The target is a DRBM domain-containing protein from Weeksellaceae.

Target sequence: MVADIEQLKQTIQAKGFRVEHYESPMQFNIIVQTKTGDHCFGEIFTGCNVNERIIIKNRACEKLKELIKQN

Starting antibody Fv, with heavy (HC) and light (LC) chains each numbered sequentially: VH: EVQLVESGPALVKPTQTLTLTCSFSGFSLSTRPVYISWIRQPPGKALEWLALINLYDDNQYITYSSSLKTRLTISKDTSKSQVVLTMTNMDPVDTATYYCARITFSPRSKTYLIDLWGRGTLVTVSS VL: QPVLTQPPSASGTPGQRVTISCSGSSSNIGETIVSWYQQVPGTAPKLLIYGDSYRQSGVPDRFSGSKSATSASLAISGLQSEDEADYYCAAQDVSTNDYAVFGGGTKLTVL

A model of the two together, with the target as the first chain:
Amino acid sequence: MVADIEQLKQTIQAKGFRVEHYESPMQFNIIVQTKTGDHCFGEIFTGCNVNERIIIKNRACEKLKELIKQN
Amino acid sequence: EVQLVESGPALVKPTQTLTLTCSFSGFSLSTRPVYISWIRQPPGKALEWLALINLYDDNQYITYSSSLKTRLTISKDTSKSQVVLTMTNMDPVDTATYYCARITFSPRSKTYLIDLWGRGTLVTVSS
Amino acid sequence: QPVLTQPPSASGTPGQRVTISCSGSSSNIGETIVSWYQQVPGTAPKLLIYGDSYRQSGVPDRFSGSKSATSASLAISGLQSEDEADYYCAAQDVSTNDYAVFGGGTKLTVL
Repeated sequence: MVADIEQLKQTIQAKGFRVEHYESPMQFNIIVQTKTGDHCFGEIFTGCNVNERIIIKNRACEKLKELIKQN
Repeated sequence: EVQLVESGPALVKPTQTLTLTCSFSGFSLSTRPVYISWIRQPPGKALEWLALINLYDDNQYITYSSSLKTRLTISKDTSKSQVVLTMTNMDPVDTATYYCARITFSPRSKTYLIDLWGRGTLVTVSS
Repeated sequence: QPVLTQPPSASGTPGQRVTISCSGSSSNIGETIVSWYQQVPGTAPKLLIYGDSYRQSGVPDRFSGSKSATSASLAISGLQSEDEADYYCAAQDVSTNDYAVFGGGTKLTVL
């Protein structure tokens, strides 16, 4: 899961797109800048336990995989 | 046009349960994380945050004010473009204007922000 | 009972610079992001500043925000009569998990 995010970030960077990953007690976000614009994936973390944060991150990975396929 | 419209009773008796509806329109639920939040303001007093709920997909992400969470329930029906807040055991100190507000993520600042407020609805709790 | 502390009032004359302070703690301002709202009497709040120092679209550049340690400040330069309003700071609280904790508000009077 965490390793999947880092591999996906590397794949996106290899395609020439900029990727930013922000994580704090308050939020989780990944921003991918492509030629068609910014794509944001993430959620507010305030009030989330560890399992909920894992679910959020897994959803973000699936969206990143879809973005890679489309670009 | 992006809109948030609060509706509900203007008058509630002590001990009753308040139900408020936020009707939203004019923005996408699929391109960025988006939430609806409820905030209240007693007459002449400060703003107080109550709850938030995500609008993205069928999953529910909900957080409540730590001081009021036992009295609050928030839910959504995105097919009706509505978010509903209930607050139990109303008391005269709960008299306030209740606002529906939108929370979005800004890629520029990389933070979440309350970027749009409804007009608010005044709820008076009086015997 | 507001979590963040603001002066209850502030004043200035047209053209002056006014600052409004917002004092919090390590669990809110110190660890999180500050925003500022303007509320003209009888209306809903309007976002001015988010992400500590970013201006919302349509907000004049004479409004600016800053943060240091557990405090934040809103500055209004070139004060104008339409700036007369209530101003609120807000932050998140990582200890209670509250998404927003607000200041008590500052009533700005333009003399």

All structures and binding outcomes here are model predictions, so experiments might show something different.

## Design 1: HC 56

What is HC Tyr56→Leu expected to do to binding? It is likely comparable to the starting design, which remains the current lead. The tyrosine lies against target Lys63 and hydrogen-bonds to it, while leucine finds no steady partner. HC Asp57 also loses its salt bridge, but a new backbone hydrogen bond between HC Thr31 and target Cys40 may compensate.

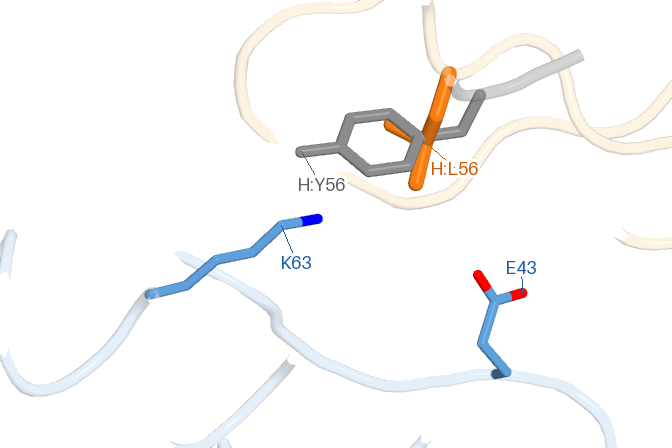
HC Tyr56→Leu, with the old side chain gray, the new one orange, and target Glu43 and Lys63 blue. Here and below, any dashes link polar atoms that lie close in one sampled model; the discussion ignores those that don't recur across predictions.

## Design 2: HC 57

If we swap in HC Asp57→Glu, does the antibody hold on any differently? Not really, by prediction, and the current lead stays. Aspartate forms a salt bridge with target Arg59, and the longer glutamate reaches Lys63 as well. The extra pairing may be offset by the cost of ordering a more flexible side chain.

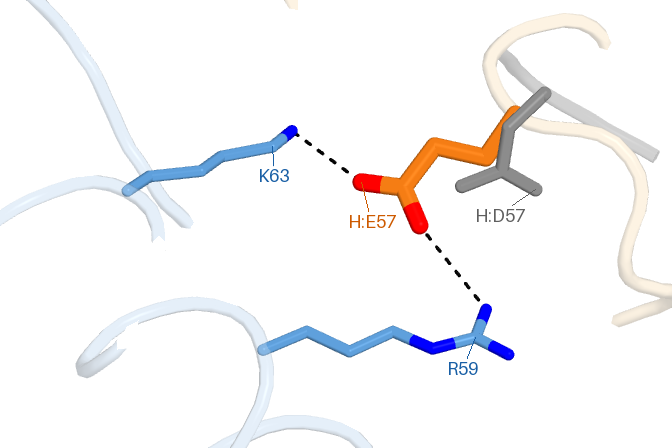
HC Asp57→Glu beside target Arg59 and Lys63.

## Design 3: HC 107

Is HC Pro107→Ala bad news for binding? The prediction is neither good nor bad, so proline stays. Proline rests on target Cys40, whereas alanine only grazes Ile31. HC Pro33 takes up contact with Cys40, which may cover the loss.

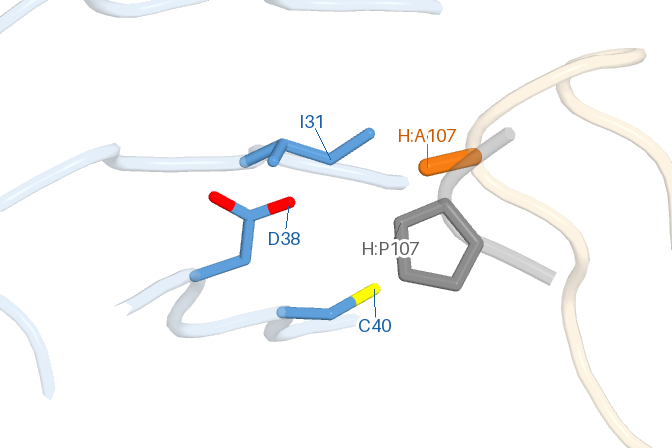
HC Pro107→Ala near target Ile31, Asp38 and Cys40.

## Design 4: LC 97

Should we keep or toss LC Asn97→Asp? Keep it: predicted binding improves greatly, and this becomes the current lead. In the third LC binding loop, asparagine touches target Thr46 and Gly47, while aspartate touches only Gly47. These contacts do not explain the gain. The two side chains are nearly the same size, so charge or hydrogen-bonding preferences may matter, although the aspartate forms no salt bridge with the target.

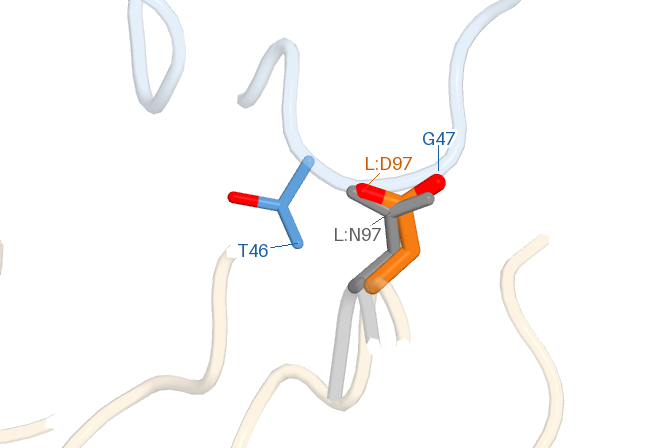
LC Asn97→Asp beside target Thr46 and Gly47.

## Design 5: LC 33

How should LC Ile33→Trp compare with the current lead? Binding is predicted to improve, and the replacement is carried forward. Isoleucine, in the first LC loop, makes no steady contact, but tryptophan lies against target Met26 and Gln27. Its broad ring probably spans a gap and covers the nonpolar methionine.

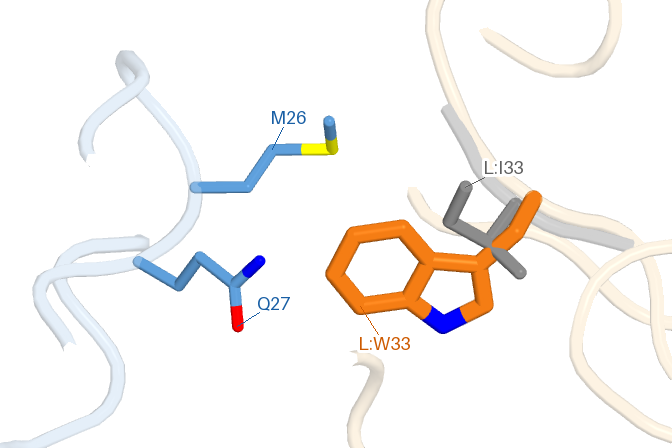
LC Ile33→Trp beside target Met26 and Gln27.

## Design 6: HC 59

Does HC Asn59→Ser change the antibody's hold? Yes, the predicted hold is far weaker, so asparagine stays. Asparagine only brushes target Ile55, while serine sits against Arg59 in the target's helix. Elsewhere, HC Tyr56 loses the hydrogen bond it makes to the target Cys40 backbone in the current lead, and HC Thr63 leaves target Gly47. The harm may come from these shifts in its neighbours.

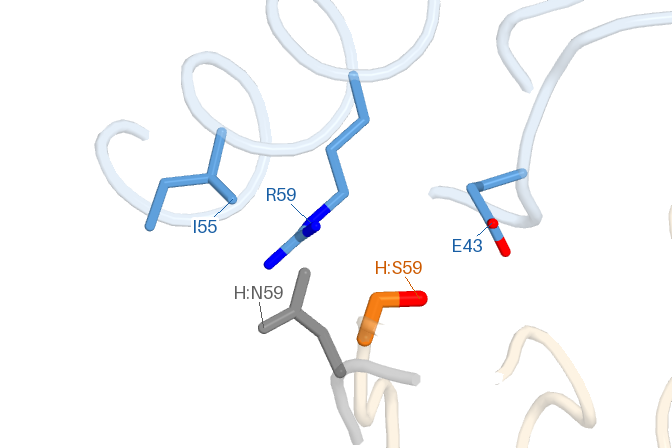
HC Asn59→Ser near target Glu43, Ile55 and Arg59.

## Design 7: HC 33 and LC 32

Are HC Pro33→Met and LC Thr32→Met bad news together? Yes, predicted binding is much worse, and both are dropped. The proline rests on target Cys40 and Gly42, and the threonine on target Met26. With two methionines the complex cannot be modelled reliably, so the new contacts are unknown and neither replacement can be singled out.

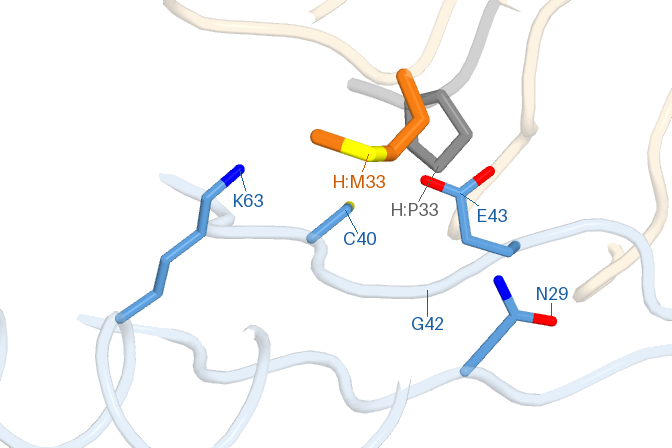
HC Pro33→Met with target Asn29, Cys40, Gly42, Glu43 and Lys63.

## Design 8: HC 107 and LC 99

Do we keep or toss HC Pro107→Ile with LC Tyr99→Phe? Keep them: computed binding improves, and both join the current lead. The proline has no steady contact by this stage, whereas isoleucine reaches target Ile31 and Asp38. Phenylalanine preserves the tyrosine's contact with target Ile44 while shedding a hydroxyl. Both plausibly suit these nonpolar isoleucines on the target's strands, but their shares of the gain cannot be separated.

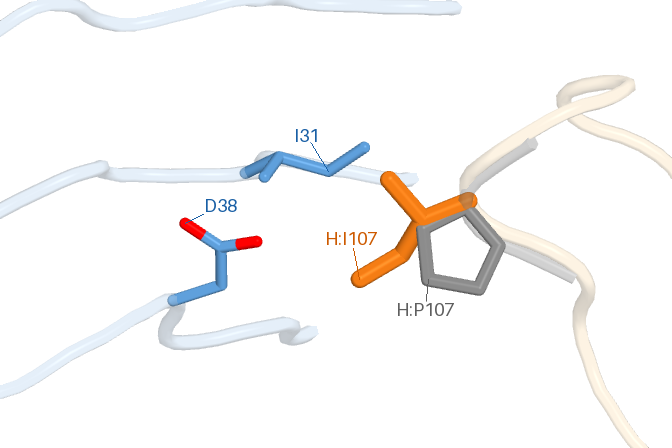
HC Pro107→Ile beside target Ile31 and Asp38.

## Design 9: LC 97

What should we expect from LC Asp97→Asn? Predicted binding is greatly impaired, so aspartate stays. Asparagine regains target Thr46 alongside Gly47, while HC Tyr56 trades its hydrogen bonds to target Cys40 and Lys63 for ones to Gly42 and Glu43. The preference for aspartate thus holds in both directions, even though asparagine touches more of the target loop.

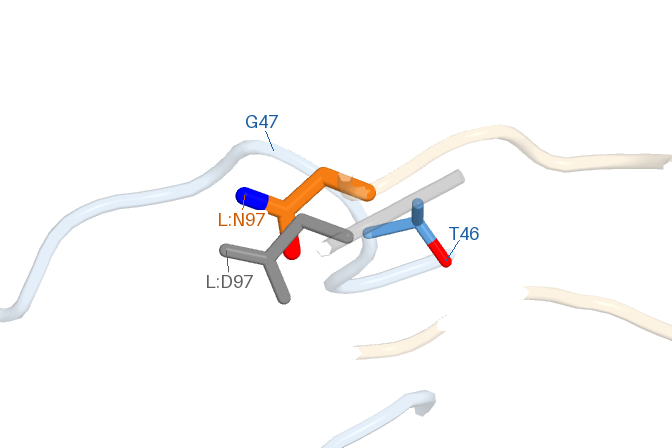
LC Asp97→Asn beside target Thr46 and Gly47.

## Design 10: HC 112

With HC Tyr112→Val, does the antibody grip any differently? Yes, its modelled grip is much weaker, and the current lead stands. From the third HC loop, tyrosine lies across target Gln27, Asn29, Glu43 and Ile44 and hydrogen-bonds to Asn29. Valine retains only Ile44, apparently being too short to bridge the two strands.

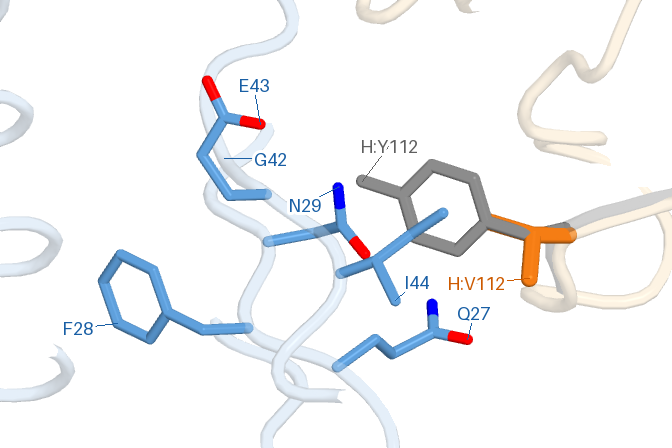
HC Tyr112→Val with target Gln27, Asn29, Glu43 and Ile44.

## Design 11: HC 35 and HC 56

Does pairing HC Tyr35→Met with HC Tyr56→Val spell trouble? Yes, predicted binding falls sharply, and neither is kept. Methionine still touches target Ile44 but loses the hydrogen bonds that HC Tyr35 makes to target Glu43 and the Ile44 backbone. Valine gives up the contacts of HC Tyr56 with target Cys40, Phe41 and Lys63. Either loss could matter. Design 1 tolerates leucine at HC 56, but there the tyrosine has less contact to lose.

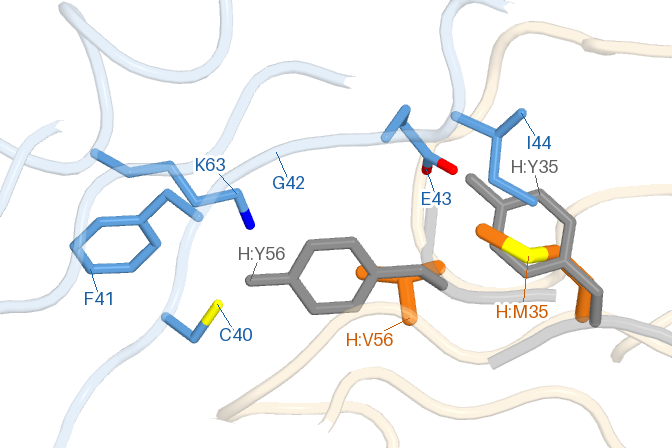
HC Tyr35→Met and HC Tyr56→Val with target Cys40 through Ile44 and Lys63.

## Design 12: HC 107 and LC 99

Is HC Ile107→Tyr with LC Phe99→Leu one to keep or toss? Toss it, as computed binding is far worse. Tyrosine adds target Cys40 to the isoleucine's partners, Ile31 and Asp38, and leucine still meets target Ile44. However, HC Tyr56 and HC Thr63 lose hydrogen bonds to the target backbone. More bulk at one site, or a missing ring at the other, may unsettle the fit.

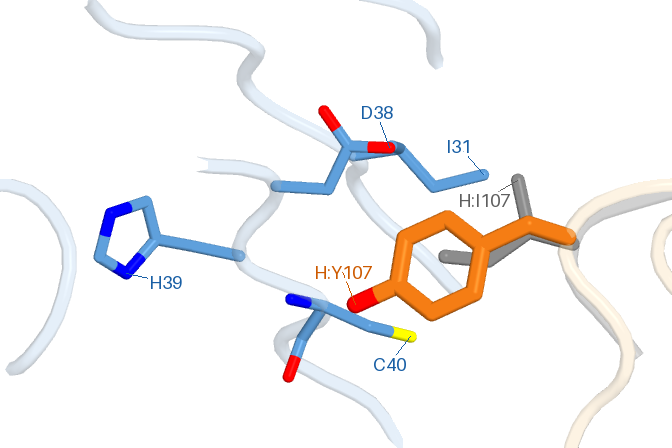
HC Ile107→Tyr near target Ile31, Asp38, His39 and Cys40.

## Design 13: HC 54 and HC 61

How is binding expected to fare with HC Asn54→Phe and HC Tyr61→His? It is likely impaired, so the current lead stays. Phenylalanine presses on target Glu43, which asparagine only grazes. Histidine trades the tyrosine's packing against target Glu43 and Ile56 for a hydrogen bond to Glu43 and contact with Ile44 and Cys48. Meanwhile, HC Tyr35 and HC Tyr56 lose hydrogen bonds, suggesting that the newcomers displace useful interactions.

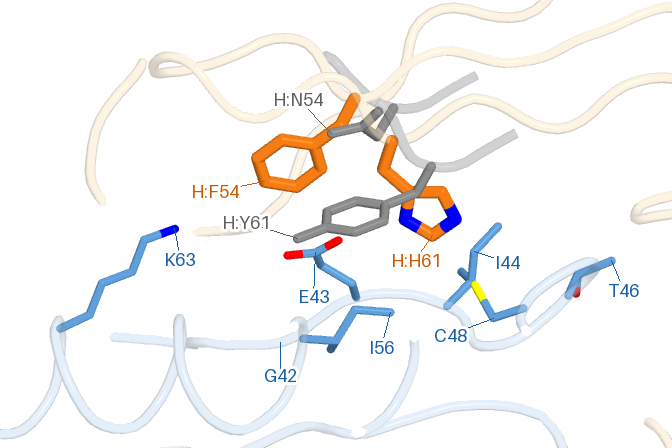
HC Asn54→Phe and HC Tyr61→His with target Glu43, Ile44, Cys48 and Ile56.

## Design 14: HC 52 and HC 56

If we introduce HC Leu52→Tyr and HC Tyr56→Lys, does the hold change? Yes, it is predicted to loosen, and both are set aside. The new tyrosine settles on target Ile44, which leucine hardly reaches. Lysine keeps the hydrogen bond to the target Cys40 backbone but loses Phe41 and Lys63. Placing a positive charge near target Lys63 may contribute, though the pair leaves this unresolved.

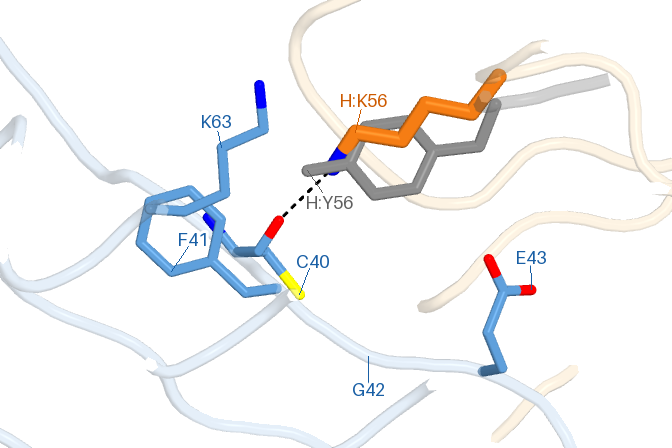
HC Tyr56→Lys near target Cys40, Phe41 and Lys63.

## Design 15: HC 112

Would HC Tyr112→Met be bad news? Yes, modelled binding is far weaker, so tyrosine stays. Like valine, methionine keeps target Ile44 but loses Gln27, Asn29 and Glu43. A longer nonpolar chain does not rescue the site, which suggests that it needs the flat ring, the hydroxyl or both.

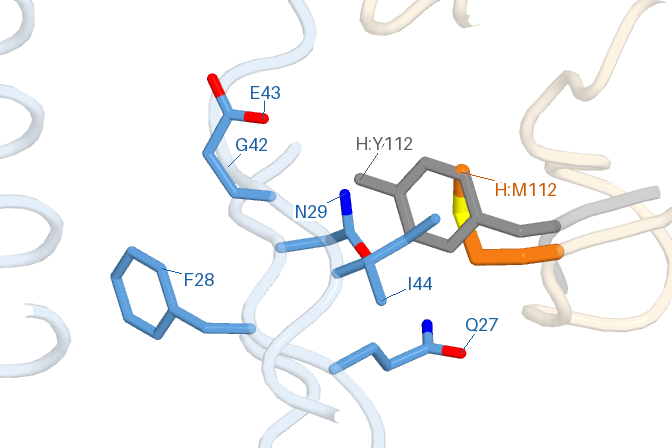
HC Tyr112→Met with target Gln27, Asn29, Glu43 and Ile44.

## Design 16: HC 56 and LC 33

Should HC Tyr56→Asn with LC Trp33→Ile be kept or tossed? Toss them, since predicted binding drops steeply. Asparagine leaves target Cys40, Phe41 and Lys63 and merely brushes Glu43, while isoleucine loses the tryptophan's contact with target Met26. Design 5 suggests that removing tryptophan accounts for some of the drop, and losing the tyrosine may add to it.

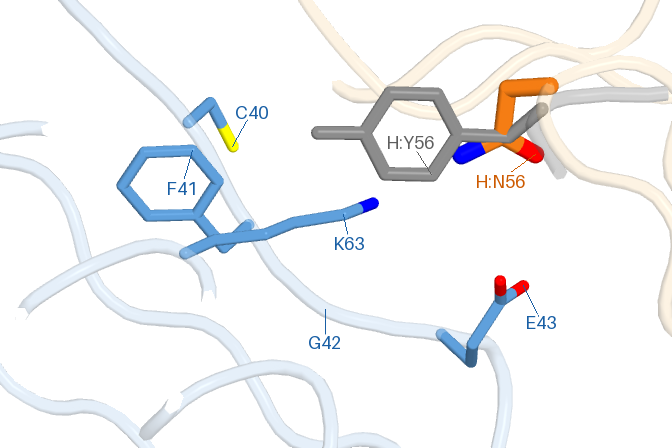
HC Tyr56→Asn near target Cys40, Phe41, Glu43 and Lys63.

## Design 17: HC 54

What is the expected effect of HC Asn54→Gln? Binding is likely much impaired, and the current lead stands. Asparagine scarcely meets target Glu43, whereas the longer glutamine lies against it and forms a hydrogen bond. HC Tyr56, however, exchanges its bonds to target Cys40 and Lys63 for one to the Gly42 backbone. As in design 13, a larger residue here may cost its neighbour more than it gains itself.

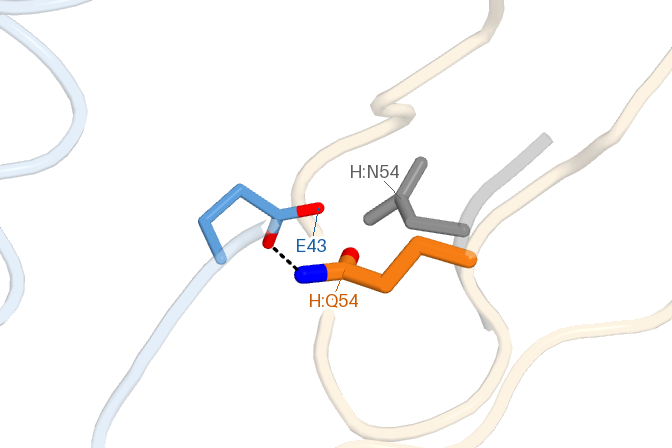
HC Asn54→Gln beside target Glu43.

## What this target wants

The best design carries HC Pro107→Ile, LC Ile33→Trp, LC Asn97→Asp and LC Tyr99→Phe, and is predicted to bind far better than the start.

Its sequence: VH: EVQLVESGPALVKPTQTLTLTCSFSGFSLSTRPVYISWIRQPPGKALEWLALINLYDDNQYITYSSSLKTRLTISKDTSKSQVVLTMTNMDPVDTATYYCARITFSIRSKTYLIDLWGRGTLVTVSS VL: QPVLTQPPSASGTPGQRVTISCSGSSSNIGETWVSWYQQVPGTAPKLLIYGDSYRQSGVPDRFSGSKSATSASLAISGLQSEDEADYYCAAQDVSTDDFAVFGGGTKLTVL

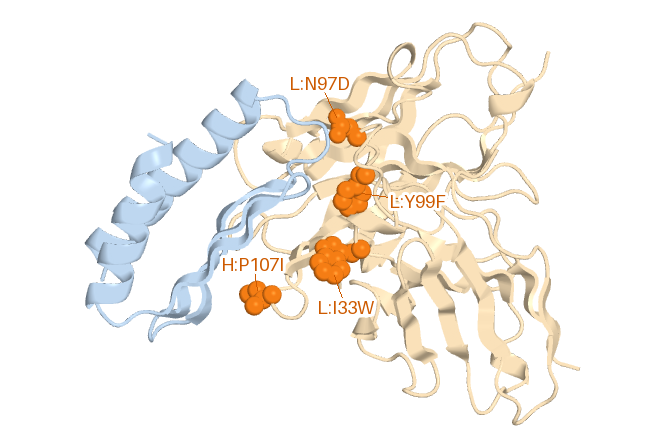
The final complex, with the target pale blue, the antibody pale orange and the replaced side chains as orange spheres.

The predictions most clearly favor aspartate at LC 97 beside target Gly47, tryptophan at LC 33 over target Met26, and tyrosine at HC 112 across target Gln27, Asn29, Glu43 and Ile44. As a pair, they also favor nonpolar isoleucine at HC 107 against target Ile31 and phenylalanine at LC 99 against target Ile44.

Less directly, they support keeping HC Tyr35 and HC Tyr56, which hydrogen-bond to the backbone of the target strand running from Cys40 to Ile44. HC Phe105, on target Asn29, Ile31 and Cys40, and HC Lys110, paired with target Glu20, also form part of the modelled interface but are untested.

The predictions disfavor valine or methionine at HC 112, larger side chains at HC 54 and serine at HC 59. An added contact alone is a poor guide, because several designs gain one, lose existing hydrogen bonds elsewhere, and are predicted to bind worse.